Target, mitochondrial glutaredoxin-2 from Endopterygota: MSSKKLDLVKKLIESDFVVIFSKTFCPHCNVTKNIFEDIDQNFTAIELDRRKDCEEIQKVLKRITGARTVPRVFVNGVFIGGASDVKELYENGDLLKYLNNYNRT

Starting nanobody: QVQLQESGGGLVQAGGSLRLSCAASGTPFSFLYAGWYRQAPGKERELVAGISIVDRANYADSVKSRFTISRDNAKNTVYLQMNSLKPEDTAVYYCAAGRSASPGAGYWGQGTQVTVSS

Predicted complex (target, then binder):
């Protein structure tokens, strides 16, 4: 894995307070986006299926998160999980707690 | 398999400083969220500080401005610099790491005792 792609992925992770690595037609990704919309939280979606470097980014995501599947969700540079993890946090009422604990700087 | 080993605990007078270290074998910290937790007698384990794969730190309110988490990827080590220590900081401090902020899915060290005398 080249250090250039790791650096790129780190820059993408840092590009917004909430960053979702996504594919445009993925149902799990859409559910995850809807959760953030429901709580009025802006996010940046990185639509991997629209990128030529999709495979390379997914390899980096597998290495840094443990899976190449989408979505991969980051809040203030912290990986918080995939779709099921975000759904659990939302249903438990813990998602807003996570967002409040990670202030934008 | 990732293994974490804490060091740097001990006895210190109030107002003093300590630096805790956590060395990892296996997965480099550059790919992990890492953090320090503490547990005082009779209390639940609580997050003290965390550091993301992009070196963004987060802190419990009780230690903000006094403690600093940092990472040295070349040494595969995470540090907790603890300044202006108070008796209330007395606890066993645990290093934890994983690919997410979720502590249940990660790895834990055995802990190191920090005792702050008045």
């Amino acid at each position: 894995m080249s250090s250039k792609k790791l650096d790129l992925v780190k820059k993408l992770i840092e590009s917004d307070f909430v960053v979702i690595f996504s594919k445009t037609f993925c149902p799990h990704c859409n559910v995850t986006k809807n959760i953030f919309e429901d709580i009025d939280q802006n996010f940046t979606a990185i639509e991997l299926d629209r990128r030529k470097d999709c495979e390379e980014i997914q390899k980096v995501l597998k290495r840094i998160t443990g899976a190449r599947t989408v979505p991969r969700v980051f809040v203030n540079g912290v990986f918080i999980g995939g779709a099921s993890d975000v759904k659990e946090l939302y249903e438990n009422g813990d998602l807003l707690k996570y967002l409040n604990n990670y202030n934008r700087t | 398999q990732v293994q974490l080993q804490e060091s740097g605990g001990g006895l210190v007078q109030a107002g003093g400083s300590l630096r805790l270290s956590c060395a990892a074998s296996g997965t480099p910290f550059s790919f992990l969220y890492a953090g320090w937790y503490r547990q005082a007698p009779g209390k639940e384990r609580e997050l003290v500080a965390g550091i993301s794969i992009v070196d963004r730190a987060n802190y419990a309110d009780s230690v903000k401005s006094r403690f600093t988490i940092s990472r040295d990827n070349a040494k595969n080590t995470v540090y907790l610099q603890m300044n202006s220590l108070k008796p209330e900081d007395t606890a066993v401090y645990y290093c934890a790491a994983g690919r997410s902020a979720s502590p249940g899915a990660g790895y834990w060290g055995q802990g190191t005792q920090v005792t702050v005398s008045s």

The site took in the target's helical residues L6, K10, I13, E14, K62 to T65 and Y102, the strand V78 to I80, and the loop residues G66, N76 and G77. Numbering runs sequentially along each chain, without an antibody scheme. All structures and binding outcomes here were predicted by computer, and none was measured.

In the starting binder, CDR1 laid F31 against target M1, L6, R63 and I64, and Y33 against V78. In CDR2, S52 met target G77 and V78, I53 met I64, and V54 lay among K10, I13, E14 and G77, while R56 hydrogen-bonded to N76 and N58 rested on Y102. In CDR3, R99 hydrogen-bonded to the backbone of target R63 and touched I64 and T65, and S100 sat on F79. Each mutant was made from the best design so far, the incumbent, and compared with it. All edits were to the binder.

The first mutant, S30E with A101P, ranked worse than the starting design. S30 in CDR1 had only grazed target K10, and A101 in CDR3 had lain loosely by V78, F79, Y98 and Y102. The edits added a negative charge and a backbone constraint, but the mutant had no reliable placement on the target, and those faint contacts did not explain why.

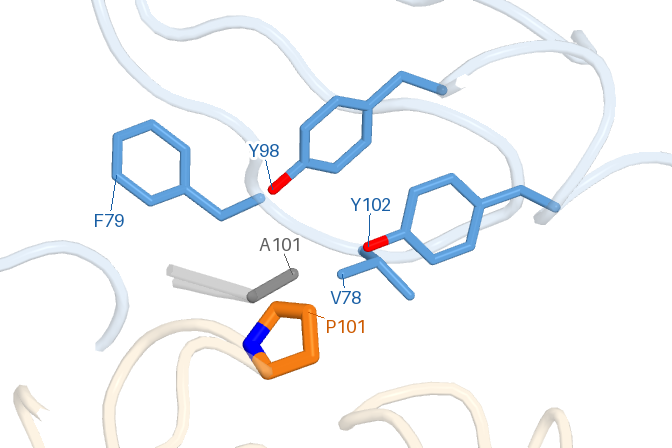
A101P beside target V78, F79, Y98 and Y102, with the old side chain gray, the new one orange and target residues blue. The close-ups each come from a single predicted structure, whose polar contacts are dashed; the text counts only contacts that most of the models share.

With S30Y, I53V, V54T and R56N, predicted binding was reduced, and no dependable pose emerged. Valine shortened the side chain that reached target I64, and asparagine shortened the partner of N76. Threonine kept the shape of V54 but brought a hydroxyl up to nonpolar I13. Any of these, or the new ring at 30, could have been costly.

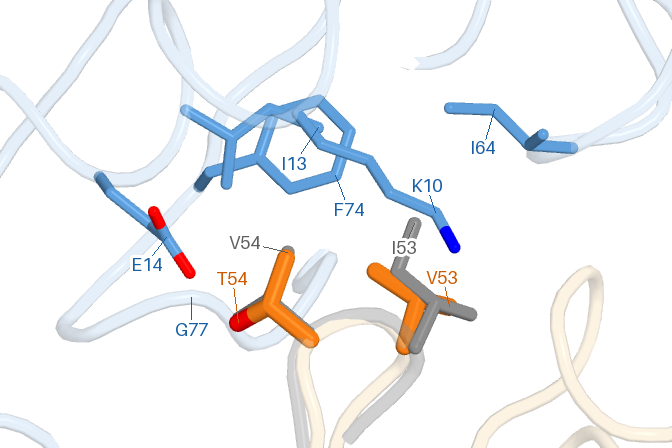
V54T and I53V, laid onto the incumbent's pose, near target K10, I13, E14, I64 and G77.

I53L with S100T came out behind in the prediction. Although both edits were conservative, the binder could not be placed with confidence. Leucine is as large as isoleucine but branches farther from the backbone, which may have spoiled the fit to target I64. Threonine added just a methyl group beside target F79.

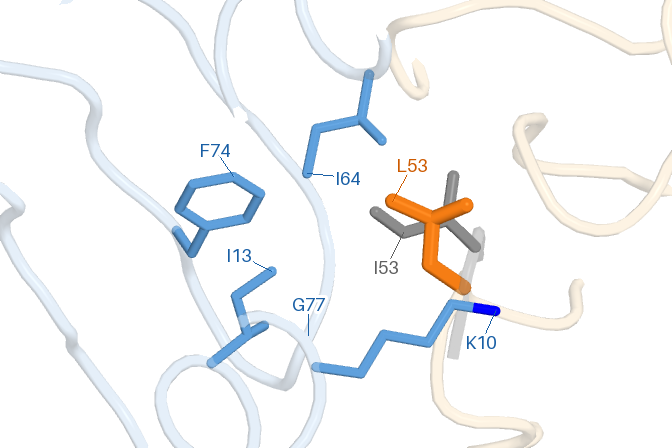
I53L among target K10, I13, I64, F74 and G77.

The mutant carrying F31Y, R56H, R99V and S100F scored below the incumbent, and its position on the target was uncertain. Valine could not supply the side-chain hydrogen bond that R99 had made to the backbone of target R63, and phenylalanine needed far more room than serine beside F79. The contacts at 31 and 56 were altered too, so no single cause stood out.

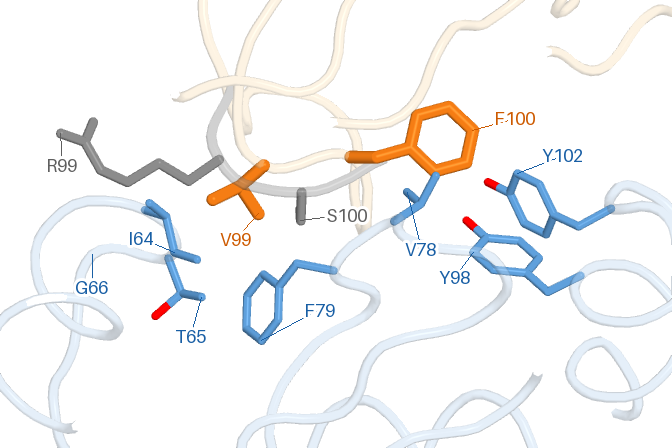
R99V and S100F by target I64, T65, G66, V78 and F79.

S30E, R99Y, S100T and A105R together ranked better, and this mutant became the incumbent. Y99 gave up the hydrogen bond to target R63 but lay across I64, T65 and G66. A flat ring can settle close to the backbone at a glycine, which may have suited this spot. T100 kept target F79 and also reached I80, and E30 now touched L6. In CDR3, where A105 had made no lasting contact, R105 formed a salt bridge with target D85. The credit belonged to the group, though S30E and S100T were evidently tolerable despite their earlier appearances in losing mutants.

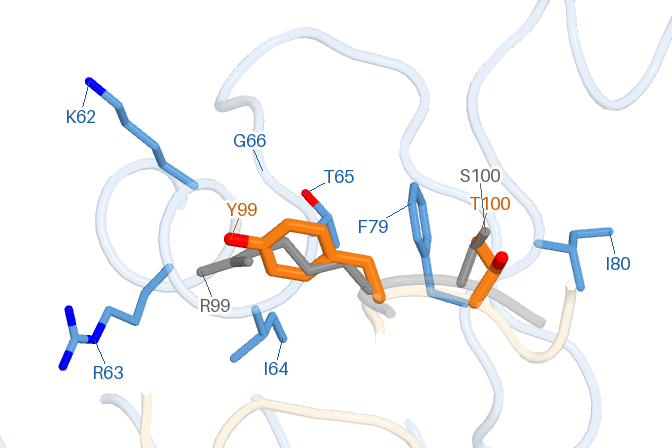
R99Y and S100T along target K62 to G66, F79 and I80.

F31M with S52P scored far below the new incumbent and gave no trustworthy pose. Methionine swapped the rigid ring that had met target M1, L6, R63 and I64 for a flexible chain. Proline removed a backbone NH next to target V78 and may have bent the stretch of CDR2 carrying I53 and V54.

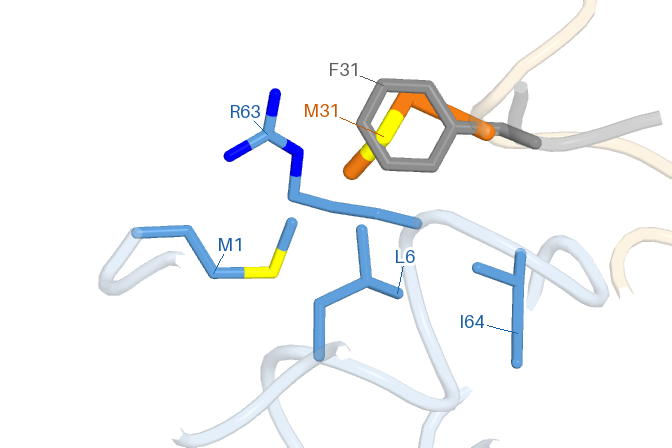
F31M facing target M1, L6, R63 and I64.

S52Q and I53G were expected to hurt badly, and the predicted complex was unreliable. Glutamine asked for more space where a small serine had fitted against target V78. Glycine deleted the side chain that covered I64 and loosened the loop, so crowding and lost packing were both plausible.

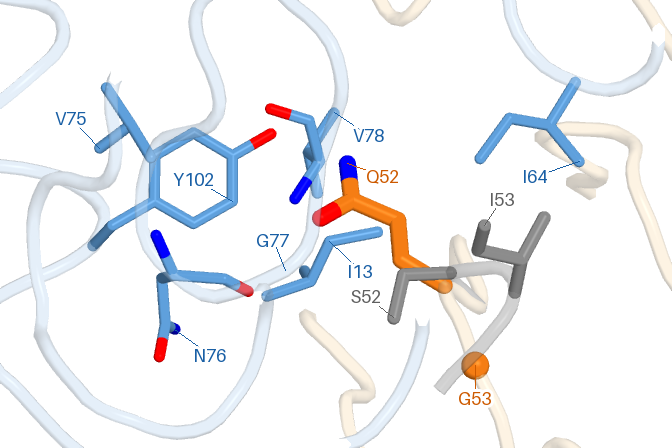
S52Q and I53G, laid onto the incumbent's pose, near target I13, I64, N76, G77 and V78.

Predicted binding was sharply reduced by the combination of Y33E, I53P, R56L and Y99W. No convincing pose remained to inspect. The edits put a carboxylate by nonpolar target V78, a proline by I64 and a larger ring over T65 and G66, and removed the hydrogen bond to N76.

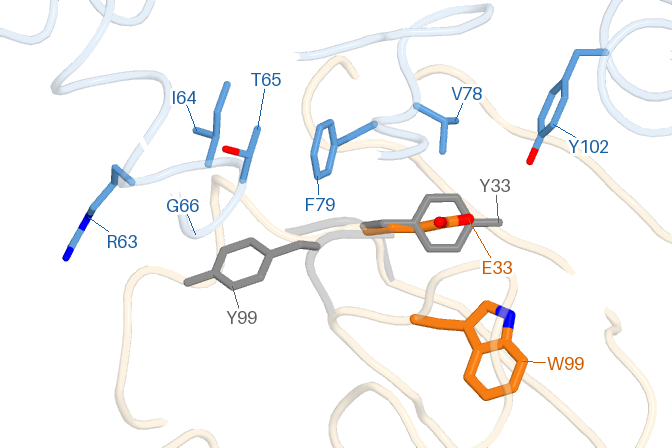
Y99W and Y33E, laid onto the incumbent's pose, by target R63 to G66, V78 and F79.

Y33F with R56Y ranked worse. This mutant did keep a defined pose: F33 still lay on target V78, so that contact did not require the tyrosine hydroxyl. Y56 touched target N76 but lacked the hydrogen bond that arginine had made. That loss may have contributed, although the edit at 33 could not be excluded.

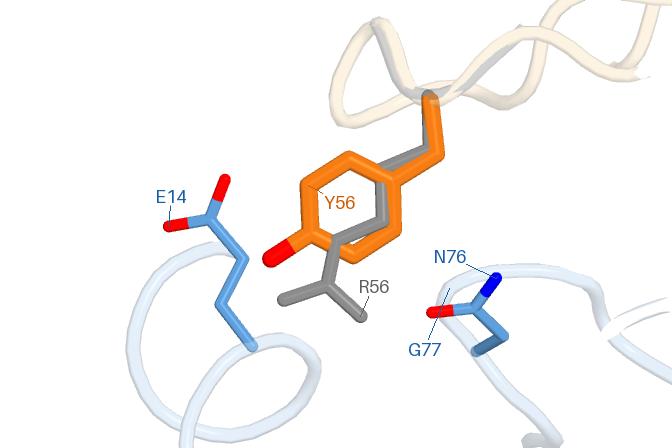
R56Y beside target E14, N76 and G77.

R56L with R105G came out behind in the prediction. Leucine still leaned on target N76, but its hydrocarbon side chain could not hydrogen-bond, and glycine gave up the salt bridge to D85. The binder also shifted on the target. As with tyrosine, a largely nonpolar residue at 56 seemed a poor match for an asparagine, but it had again changed in company.

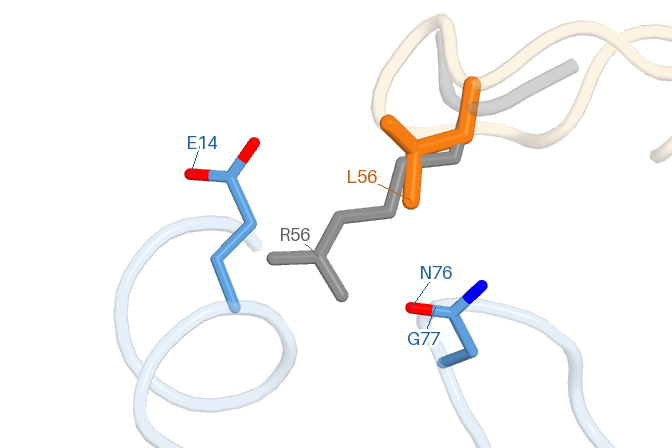
R56L next to target E14, N76 and G77.

The pair I53F and Y99L scored far below the incumbent and left the binding mode unresolved. Both positions had touched target I64. The new residues were hydrophobic, so shape was the likelier problem: a bulky ring replaced a compact branch at 53, and a branch replaced the flat ring at 99.

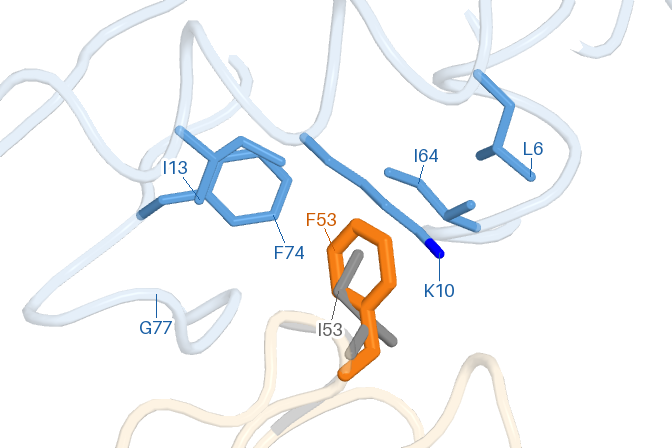
I53F among target L6, K10, I13, I64, F74 and G77.

I53N with Y99N ranked much worse, also without a credible pose. These edits set two small polar amides around target I64. An amide gives up water when buried, and an isoleucine side chain offers no hydrogen bond in return, which may explain the result.

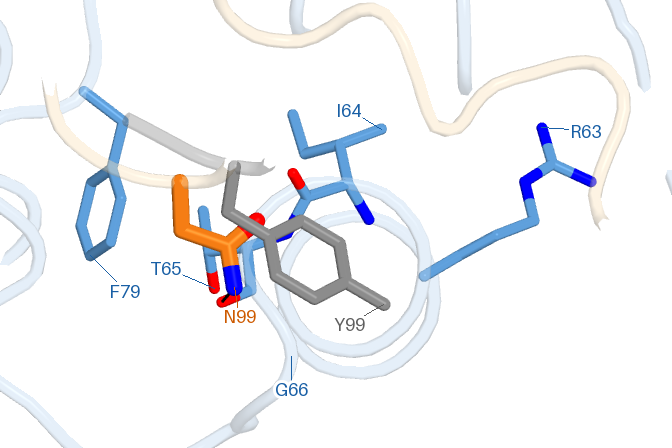
Y99N near target R63, I64, T65, G66 and F79.

For F31L, S52Q, I53N and Y99L, predicted binding was greatly reduced and the binder found no settled position. All three side chains that had met target I64 changed at once, along with the serine by V78. The last three edits had each appeared in a heavy loss already, so little could be inferred about leucine at 31.

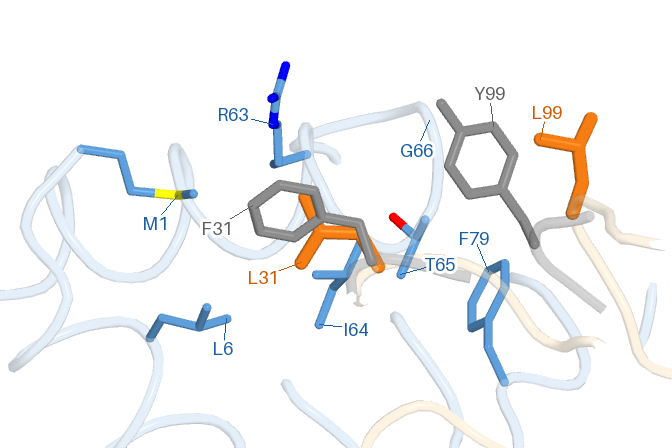
Y99L and F31L, laid onto the incumbent's pose, by target L6 and R63 to G66.

F31W with S52T came out far behind in the prediction, with the docking in doubt. Both edits added bulk, an indole between target L6 and I64 and a methyl group beside V78. Either position may have been short of room.

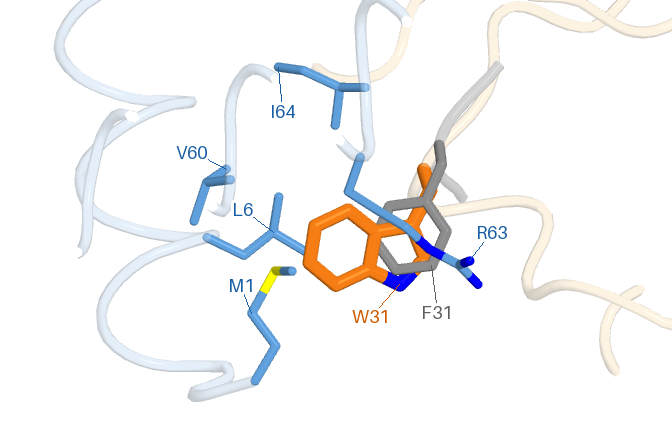
F31W against target M1, L6, V60, R63 and I64.

With F29L and F31L, predicted binding was improved, and the mutant took over as incumbent. L31 kept target L6, R63 and I64 but let go of M1, and E30 lost its contact with L6. Position 29 had no lasting target contact before or after. Having fewer contacts did not explain a gain. Leucine may have fitted between the helices more comfortably, or L29 may have adjusted CDR1 from within.

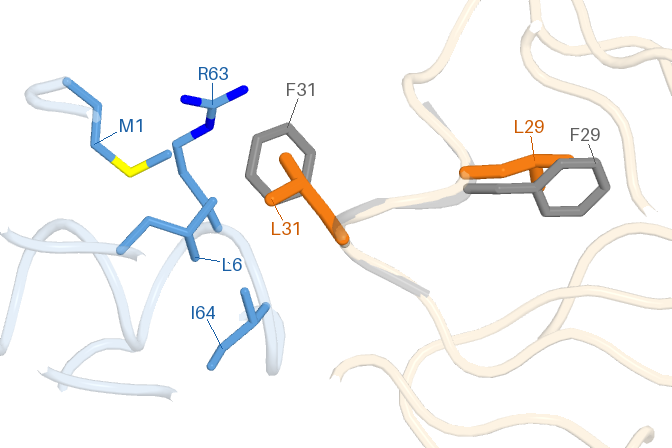
F31L and F29L, with target M1, L6, R63 and I64.

L31S with Y33R scored far below that design, and no pose was well supported. Serine withdrew most of the nonpolar surface facing target L6 and I64, while arginine brought a charge to V78. Both of these CDR1 contacts had been hydrophobic, so making them polar was a likely cause.

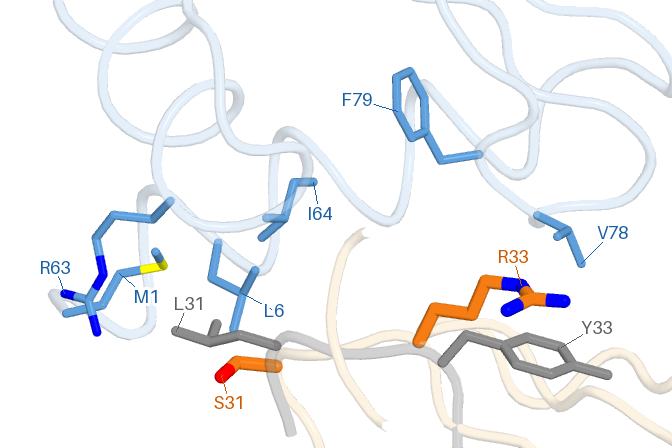
L31S and Y33R near target L6, R63, I64, V78 and F79.

L31F, Y33H, R56S and Y99S were together expected to hurt a great deal, and the complex was poorly defined. Phenylalanine at 31 had been compatible with earlier incumbents, so suspicion fell on the others. S99 lacked the ring that by then spanned target I64, T65, G66 and F79, H33 offered V78 a smaller and more polar ring, and S56 had less reach toward N76.

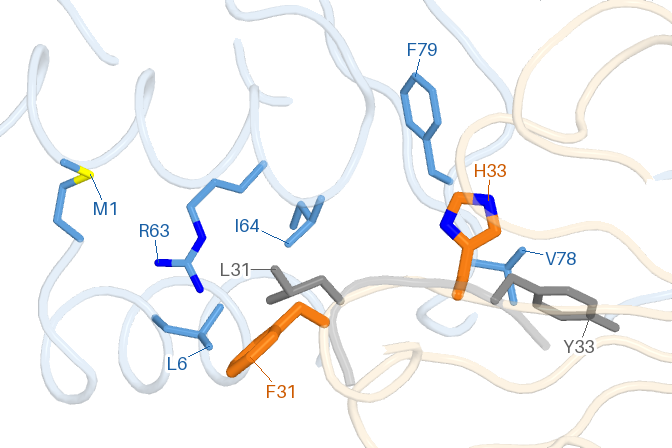
L31F and Y33H by target L6, R63, I64, V78 and F79.

R56T with A101P came out ahead in the prediction and became the incumbent. T56 stayed against target N76 and hydrogen-bonded to its backbone, using a shorter side chain with less freedom to lose than arginine. P101 pressed on target V78, which alanine had only brushed, and S52 regained a contact with V78 that had lapsed. Proline may also have steadied CDR3. Neither edit was tested alone, but A101P had been in the first losing mutant, so its effect apparently depended on the surrounding sequence.

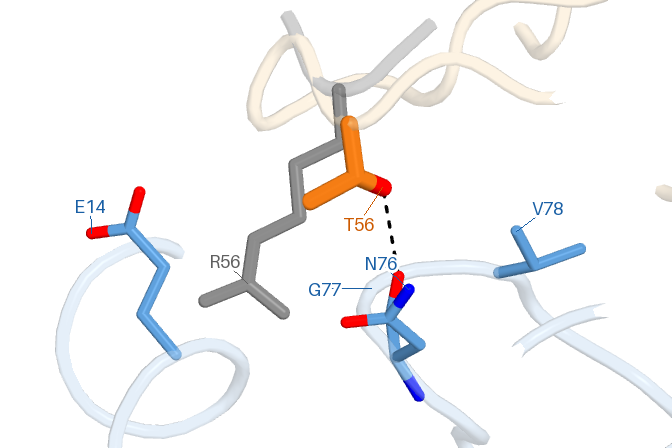
R56T beside target E14, N76, G77 and V78.

T56K with R105L left predicted binding about unchanged, and the incumbent was kept. K56 touched target N76 without the hydrogen bond, and the contacts of S52 with V78 and N58 with Y102 disappeared. Meanwhile T100 gained a hydrogen bond to the backbone of target F79, which perhaps compensated. R105 had already lost its hold on the target, and L105 made no lasting contact either, so the earlier salt bridge appeared dispensable.

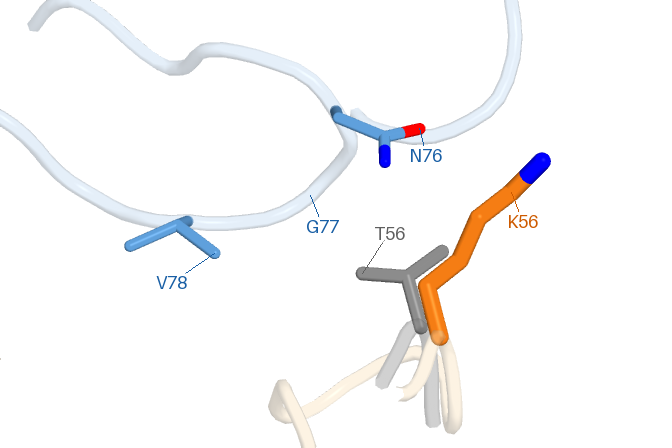
T56K beside target N76, G77 and V78.

The best design overall was the one produced by R56T and A101P: QVQLQESGGGLVQAGGSLRLSCAASGTPLELLYAGWYRQAPGKERELVAGISIVDTANYADSVKSRFTISRDNAKNTVYLQMNSLKPEDTAVYYCAAGYTPSPGRGYWGQGTQVTVSS

It carried F29L, S30E, F31L, R56T, R99Y, S100T, A101P and A105R, ranked far better than the start, and had a confidently predicted interface.

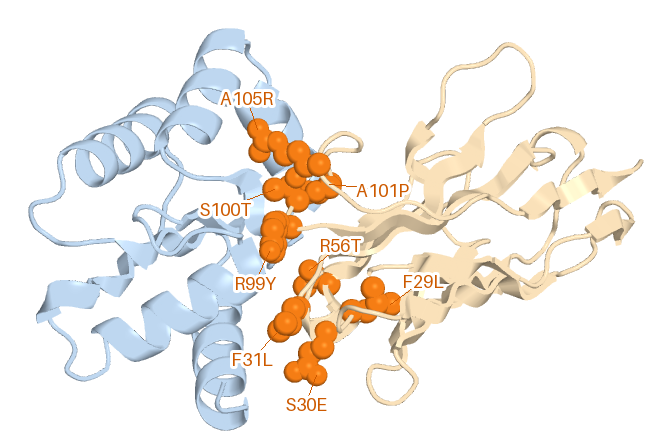
The final complex, with the target pale blue, the binder pale orange and side chains that differ from the start as orange spheres.

The predictions favored well-fitted nonpolar cover for two parts of this target. Around target I64, that meant binder L31, which also reached L6 and R63, isoleucine at 53, and Y99 lying over T65 and G66. Along target V78 and F79, it meant an aromatic ring at binder 33, a small serine at 52, threonine at 100 and, in the later background, proline at 101. Binder V54 bridged target K10, I13, E14 and G77, and N58 rested on Y102. Beside target N76, the predictions leaned toward a polar residue at 56, with threonine in the best design and lysine in a comparable one. Binder positions 29, 30 and 105 made no lasting contact in the end.

The predictions disfavored polar or charged replacements at binder 31 and 33, extra bulk at 52, and any move away from I53 or Y99, even to another hydrophobic residue. Every mutant that changed 52 or 53, or replaced Y99, lost its defined pose. Since edits always came in groups, these preferences were patterns across mutants, and no single residue's contribution was isolated.